A helical minibinder against a bacterial DUF1203 domain-containing protein

The target is a DUF1203 domain-containing protein from Bacteria; the sequence shown may be one domain of it.
Target sequence: MSYKVVPIPSEIARGVRETMRAPQYQHPAFADVAKGYGPCRQCLKTFVRDADERILFTYNSFENLSPLPLPGPVFIHKNECRAYDGDGFPPDLVALPLLFEGFGRDSELLIREPVEKDAIDAQLARIFASAGVRYVNIRNAEAGCFVARVDRA
Starting binder, 93 residues: MPIEKLEEIAKEIQEEMKDMESPEDLIRLAHLGQAISRLADSLRHNSPNIEEDLKDLFKWFVRVAKDLDKDISERLKDVIEEIAEERGFDIFS

Backbone model:
Amino acid sequence: MSYKVVPIPSEIARGVRETMRAPQYQHPAFADVAKGYGPCRQCLKTFVRDADERILFTYNSFENLSPLPLPGPVFIHKNECRAYDGDGFPPDLVALPLLFEGFGRDSELLIREPVEKDAIDAQLARIFASAGVRYVNIRNAEAGCFVARVDRA
Amino acid sequence: MPIEKLEEIAKEIQEEMKDMESPEDLIRLAHLGQAISRLADSLRHNSPNIEEDLKDLFKWFVRVAKDLDKDISERLKDVIEEIAEERGFDIFS
């Protein structure tokens, strides 16, 4: 089974860079020099700490939104970067502490698991084979921040 | 209803986030808002994750409570305790 890791849409990232406002609720965005690994939610590469500039903003990653859930914190590079468009799992994410969350209709959470870095492809195949799973979100296991979406390809 | 109380509190937190002056405060409030949202969704679906989601909400509440409006903080604490008591959860373990 094949899958695609999908970053935050480039038009969203561009809009945040231009306005310094979050897309959904117009919360302020903040720029600083990266103090941690991120990753950037557009290119899905980790930041070079103390060198890369980043923008913090709030983003809602869920399909078929209701008034809830509310948006959570994410980072992108401050400078324009190329959106991840690879066929496999992003290399920079493999070593990070991550969770897979599998969602059904109306964004019902059906599965929540730590990412098994040595068996990512098999783990995703099993999650998507589970009844009702429509898409997967990748979250940071430590802070819980949204990283990227995974779709069936 | 606990779900309606959570939704009302989340909307008030979302409004406070519009005026945030620091990235650290924005991050903490955003996580709190997402934790409230997650628990509300789990209650609506009667999810097996309700206890885990309540514990996560409590952890973020403790991190943020001192910086929240006092009325919001007290109401959120009351809803957390109400849900824990009704469900028989031990949220301190």

No measured affinities support anything below: the structures and the verdicts on binding are all computed predictions. Each variant is compared with the working design, meaning the best-ranked design so far, and replaces it only if it is predicted to bind better.

The site on the target combines greasy and charged ground. Loop residues L65 to P71, rich in leucine and proline, lie alongside strand residues such as F30, L56, T58 and P73. Nearby are the acidic residues E101, D106 and E108 and the basic residues R112 and R139. The starting binder covers this surface with helices 1 and 2, and the beginning of helix 3 reaches R112. On helix 1, E7, A10, Q14 and M17 run from L68 and L70 to H27. On helix 2, P23, L26, I27 and A30 cover F30, L56 and P73, while H31, Q34 and S37 add hydrogen bonds. On helix 3, E52 and D53 form salt bridges with R112.

1. Q: In the starting design, A30 sits on helix 2 against the target's G72 and P73. May I ask you to tell me whether the A30Y variant binds the target less or more avidly than the working design?
A: Less avidly, according to the prediction, so A30 stays. Y30 still meets G72 and P73 and adds P71, but the binder's E52 loses its salt bridge with R112, and H31 loses P73. A likely reason is size: the bulky tyrosine may disturb neighbouring contacts that the small alanine allows.

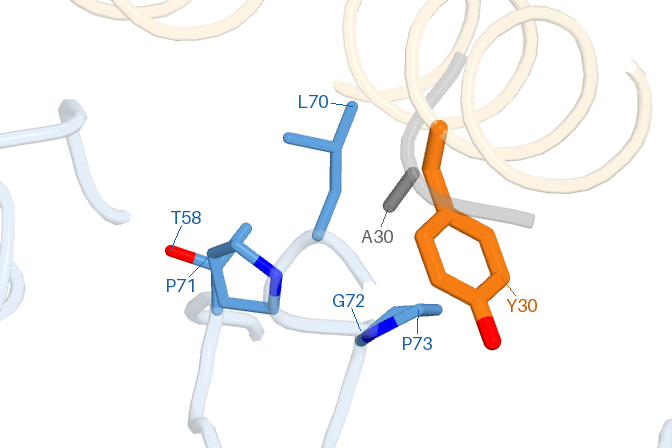
Close-up of A30Y, with the old side chain in gray, the new one in orange, and target residues T58, L70, P71, G72 and P73 in blue. Here and below, any dashes link polar atoms that lie close in one sampled model; only those that persist from model to model count as bonds in the text.

2. Q: G33, also on helix 2, has no side chain to offer and only grazes the target's L70. True or false: the G33L variant would outperform the working design in binding the target.
A: False; the two are predicted to tie, and G33 is kept. L33 now rests firmly against L70, as one greasy side chain on another, and the backbone of K18 gains a hydrogen bond to R21. However, A10 on helix 1 gives up its own contact with L70. The new contact may simply replace the old one.

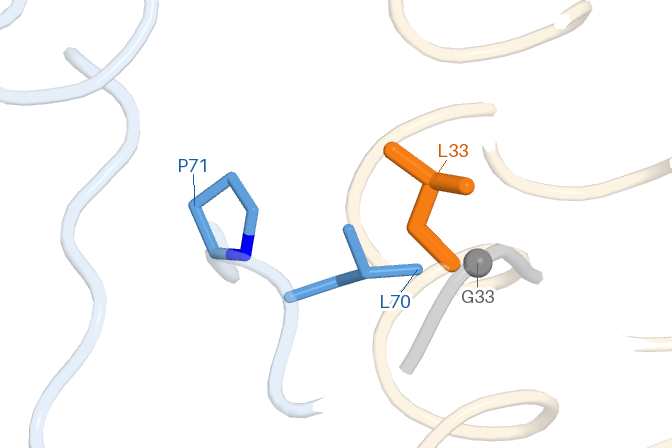
Close-up of G33L beside target residues L70 and P71.

3. Q: D41 lies further along helix 2, in light contact with the target's S107, E108 and L109. Does D41N favour binding or disfavour it?
A: It favours it, by prediction, and N41 joins the working design. The side chain of N41 forms a hydrogen bond to the backbone of S107, and the binder's H45 now also touches D106. Removing a negative charge from beside the acidic E108 probably helps, since like charges repel.

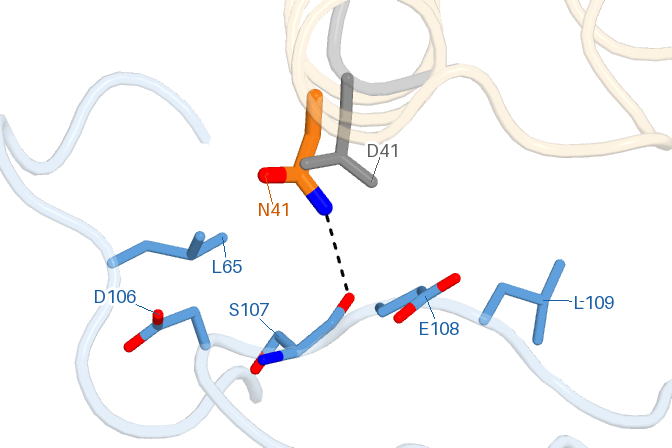
Close-up of D41N with target residues L65, D106, S107, E108 and L109.

4. Q: Four mutations now come together. M20, in the loop between helices 1 and 2, brushes P28 and F30; I27 touches L56 and P73; A30 touches G72 and P73; and E52, on helix 3, holds R112 by a salt bridge. Characterise the effect of M20A + I27V + A30I + E52G on binding to the target.
A: Strongly unfavourable: predicted binding suffers badly, and none of the four is retained. A20 still brushes P28 and F30, V27 keeps L56 but loses P73, and I30 adds T58 to its contacts. G52 has no lasting contact with the target, and the salt bridge between R38 and E101 goes too. Lost charge pairing is a plausible contributor, but the variant cannot show which mutation does the harm.

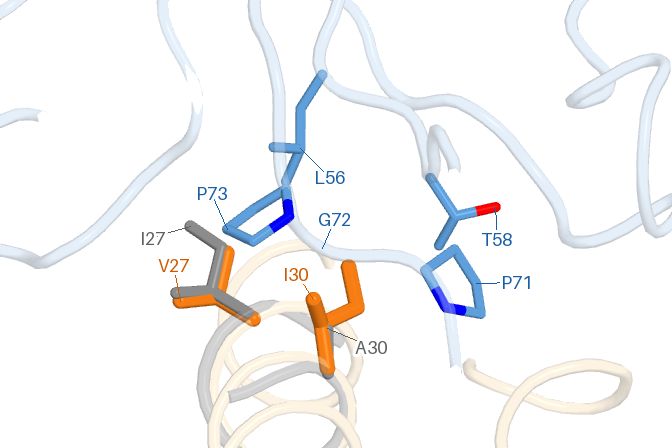
Close-up of A30I and I27V with target residues L56, T58, P71, G72 and P73.

5. Q: Tyrosine returns to position 30, this time with N41 in the background. A30 still rests on G72 and P73. Tell me if A30Y compromises binding.
A: Yes, binding is predicted to be heavily compromised, and A30 remains. Y30 touches T58 and P73 but no longer G72. L26 loses T58, E52 loses its packing against R112, and K11 gains only P67. As before, the larger side chain seems to cost the binder contacts elsewhere.

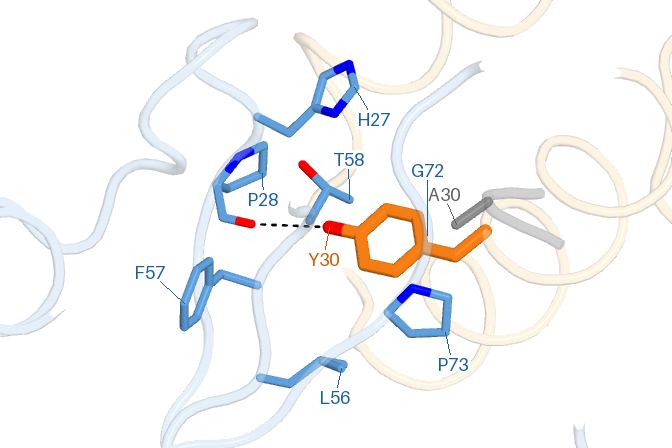
Close-up of A30Y, in the design carrying N41, with target residues H27, P28, L56, F57, T58, G72 and P73.

6. Q: Another four mutations arrive as a set. K18, near the end of helix 1, lightly touches R21, Y25, H27 and P28. H31 meets P73 and C145. R38 forms a salt bridge with E101 but sits near the like-charged R112 and R139. D53, on helix 3, pairs with R112. If you can, please tell me: with the K18E + H31K + R38G + D53I variant, does the binder become less sticky toward the target?
A: Yes, less sticky, the prediction says, and the working design is unchanged. K31 still reaches P73 and now A143, but G38 makes no lasting contact and I53 only grazes L109. D56 picks up a salt bridge with R112, while E52 and N49 lose contacts. Giving up two opposite-charge pairs may outweigh that gain, though the four effects cannot be separated.

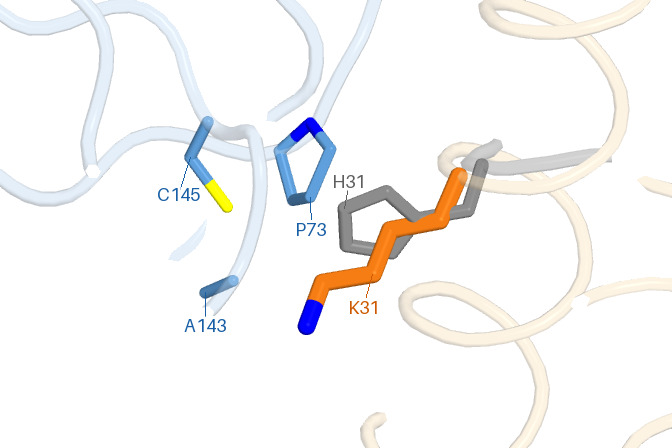
Close-up of H31K with target residues P73, A143 and C145.

7. Q: S37, on helix 2, touches P69 and L70, and its side chain forms a hydrogen bond to the backbone of P69. May I ask you to tell me whether the S37R variant binds the target less or more avidly than the working design?
A: Equally avidly, as far as the prediction can tell, so S37 stays. The longer R37 reaches F62 and L68 and forms a hydrogen bond to the backbone of L68, and R44 gains P67. Against that, the binder's R38 loses its salt bridge with E101. These gains and losses may roughly cancel.

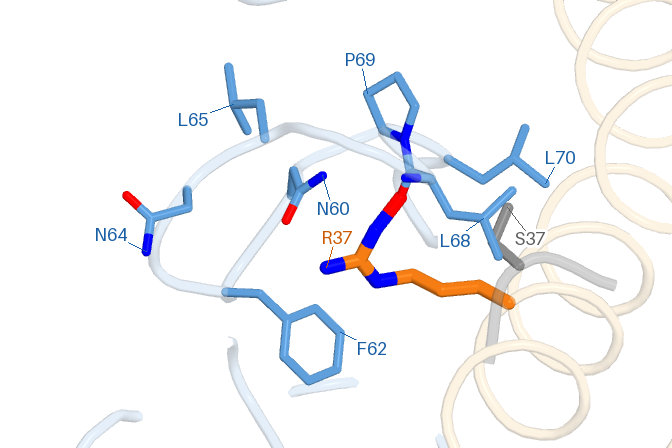
Close-up of S37R with target residues N60, F62, N64, L65, L68, P69 and L70.

8. Q: Q14, in the middle of helix 1, touches Y25, P69 and P71, and its backbone forms a hydrogen bond to H27. True or false: the Q14S variant would outperform the working design in binding the target.
A: True; it is predicted to outperform it, and S14 is carried forward alongside N41. S14 lets go of Y25 and P71 but keeps P69 and the backbone hydrogen bond, and its side chain adds another hydrogen bond to H27. Q34 and R38 now touch F62, and S37 touches L68. The smaller polar side chain may let helix 2 sit more snugly.

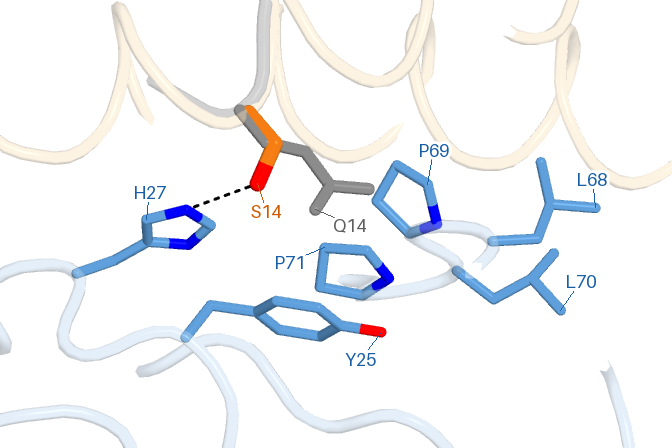
Close-up of Q14S with target residues Y25, H27, L68, P69, L70 and P71.

9. Q: P23, near the start of helix 2, rests on the aromatic ring of F30. Does P23I favour binding or disfavour it?
A: It disfavours it, by prediction, and P23 is kept. I23 actually touches more of the target, adding D32 and L56 to F30. Elsewhere, Q34 loses F62 and its hydrogen bond to the backbone of L70, gaining only G72, and S37 loses L68. Those losses may matter, but the contacts do not clearly explain the result.

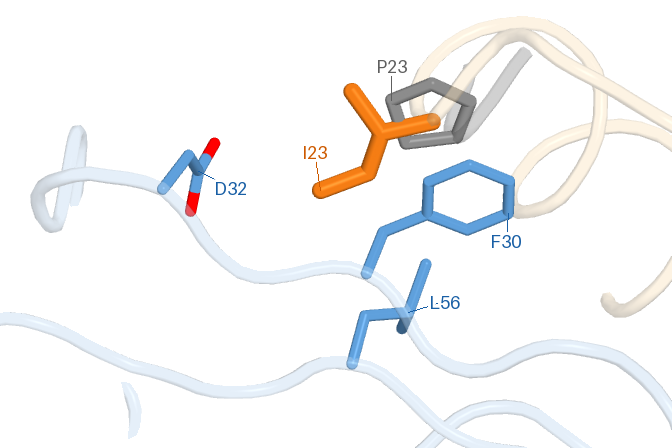
Close-up of P23I with target residues F30, D32 and L56.

10. Q: E7, near the beginning of helix 1, lies against the target's L68. Characterise the effect of E7Y on binding to the target.
A: Neutral: predicted binding is essentially unaltered, and E7 remains. Y7 loses L68 and just grazes P69, so the aromatic ring finds little to hold. I13 gains L70, while Q34 exchanges F62 and the backbone of L70 for G72 and the backbone of G144. The changes appear to balance.

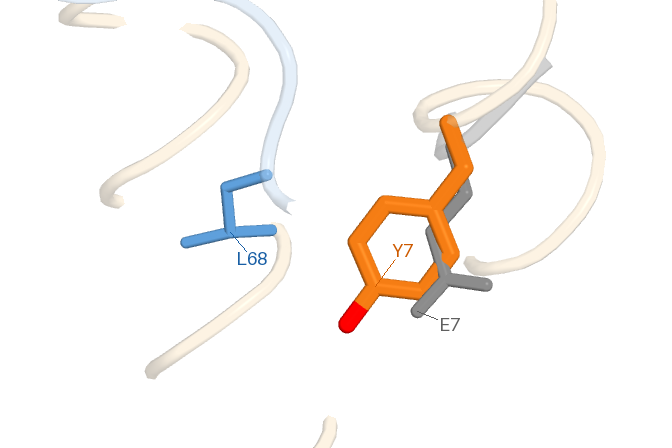
Close-up of E7Y with target residue L68.

11. Q: H45, toward the end of helix 2, touches the acidic residues D106 and E108. Tell me if H45R compromises binding.
A: No, binding is predicted to stay intact, though it does not improve, and H45 is retained. Arginine's positive charge might be expected to suit this acidic patch, yet R45 only skims L65, S66 and D106 and loses E108. N41 moves its hydrogen bond from the backbone of S107 to that of P67. With no firm charge pairing formed, a tie is unsurprising.

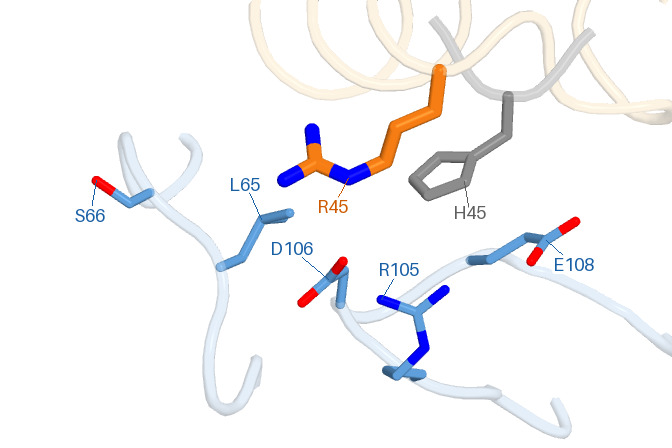
Close-up of H45R with target residues L65, S66, R105, D106 and E108.

12. Q: M17, near the end of helix 1, covers H27 with a flexible, greasy side chain. If you can, please tell me: with the M17Q variant, does the binder become less sticky toward the target?
A: Yes, much less sticky, the prediction says, so M17 stays. Q17 still touches H27, and no other contact changes, so the contacts alone do not account for so large a drop. The likeliest explanation is polarity: glutamine is similar in length but far less greasy.

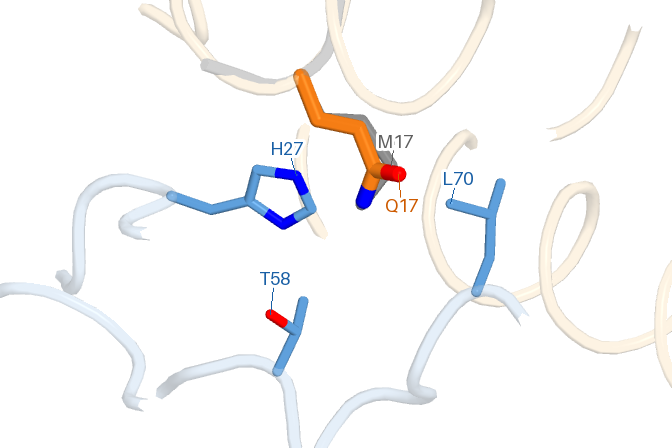
Close-up of M17Q with target residues H27, T58 and L70.

13. Q: Four mutations are made at once. On helix 2, I27 touches L56 and P73, R28 has no lasting contact with the target, and R38 touches F62 and pairs with E101 while sitting near the like-charged R112 and R139. In the following loop, N49 touches L109. May I ask you to tell me whether the I27L + R28L + R38M + N49F variant binds the target less or more avidly than the working design?
A: More avidly, by prediction, and all four join S14 and N41 in the working design. L27 keeps both of its contacts, L28 still makes none, and M38 keeps F62 without the salt bridge. F49 spreads from L109 to L110, I111 and R112. That larger aromatic surface is a plausible source of the gain, as is the removal of R38's charge from beside two arginines, but the credit cannot be divided.

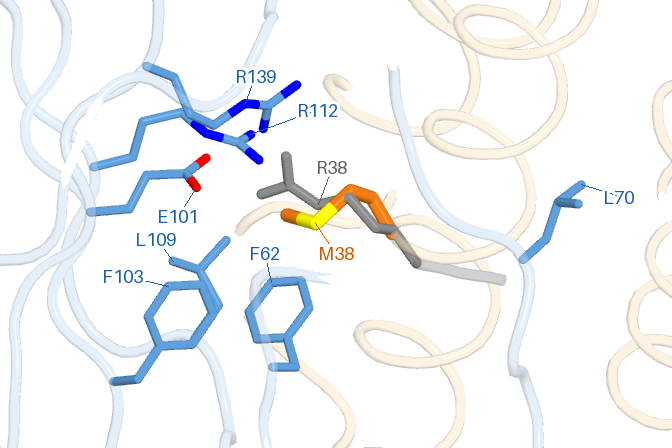
Close-up of R38M with target residues F62, L70, E101, F103, L109, R112 and R139.

14. Q: H31, midway along helix 2, touches P73 and A143, and its side chain forms a hydrogen bond to the backbone of A143. True or false: the H31F variant would outperform the working design in binding the target.
A: False; the two are predicted to tie, and H31 is kept. F31 holds P73 and A143 and adds C145, but it cannot make the hydrogen bond. Extra greasy contact may make up for the lost polar one.

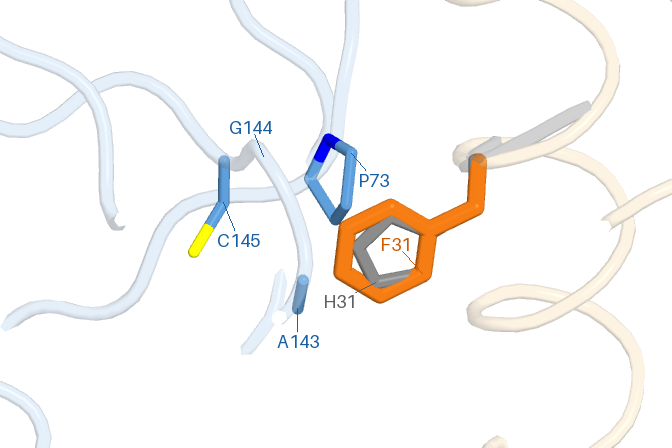
Close-up of H31F with target residues P73, A143, G144 and C145.

15. Q: L26, in the first part of helix 2, touches F30 and L56. Does L26F favour binding or disfavour it?
A: Neither, it seems, from the prediction, and L26 remains. F26 covers more ground, adding H27, P28 and T58. Meanwhile A30 loses G72, S37 loses L68 and N41 loses L65. The bigger ring may gain locally what the rest of the helix gives up.

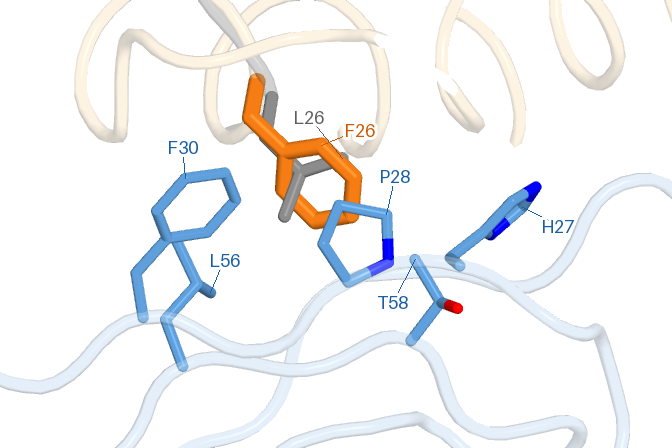
Close-up of L26F with target residues H27, P28, F30, L56 and T58.

16. Q: S73, on helix 4, is away from the interface and has no lasting contact with the target. Characterise the effect of S73A on binding to the target.
A: Neutral: predicted binding is unaltered, and S73 stays. A73 does not touch the target either, and the only other change is that S37 loses L68. A small mutation so far from the target has little direct means of affecting binding.

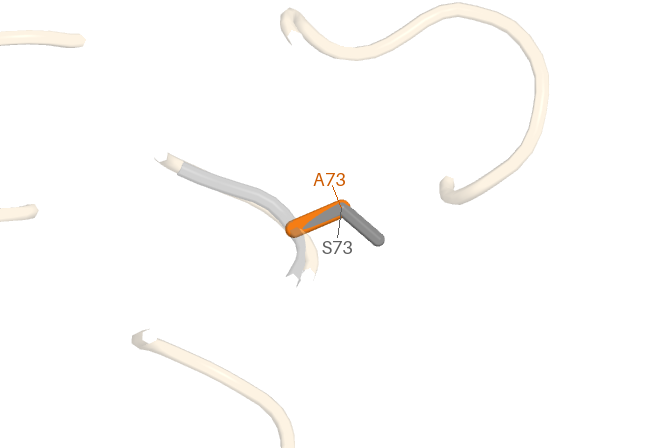
Close-up of S73A, with no target residue close enough to be drawn.

The best design overall is therefore the one carrying Q14S + I27L + R28L + R38M + D41N + N49F. It is predicted to bind far better than the starting design.
Final binder: MPIEKLEEIAKEISEEMKDMESPEDLLLLAHLGQAISMLANSLRHNSPFIEEDLKDLFKWFVRVAKDLDKDISERLKDVIEEIAEERGFDIFS

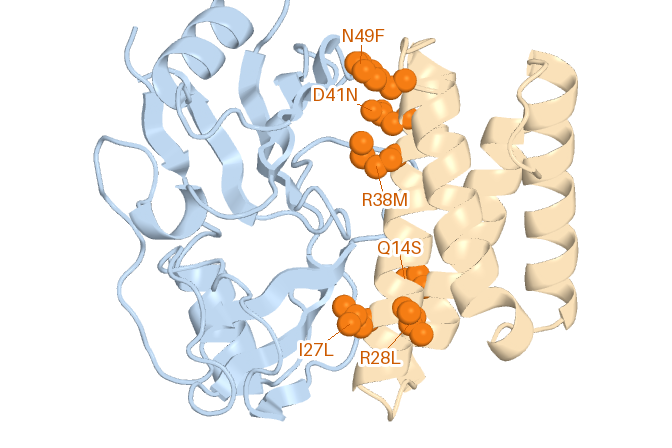
The whole final complex, with the target in pale blue, the binder in pale orange, and the side chains that differ from the start as orange spheres.

What does this target want from a binder? The predictions favour a greasy face on helices 1 and 2. M17 should stay greasy over H27, since a polar replacement is predicted to cost a great deal. Position 26 accepts leucine or phenylalanine against F30 and L56, and P23 is better kept than replaced by isoleucine. Position 30, against G72 and P73, should stay small: tyrosine fares worse twice, and isoleucine appears in a failing set.

Polar side chains pay where they meet a partner. Serine at 14 suits H27, and asparagine at 41 suits the backbone of S107 better than a negative charge near E108. Position 31 tolerates histidine or phenylalanine; lysine appears only in a set predicted to be worse.

Around R112, the acids E52 and D53 look worth keeping, though each was removed only alongside other mutations. The salt bridge from R38 to E101 seems dispensable, since methionine at 38 belongs to an improved set, as does phenylalanine at 49 along L109 to R112. What the predictions advise against is bulk at position 30, lost greasiness at 17, and counting new contacts without checking what is lost elsewhere.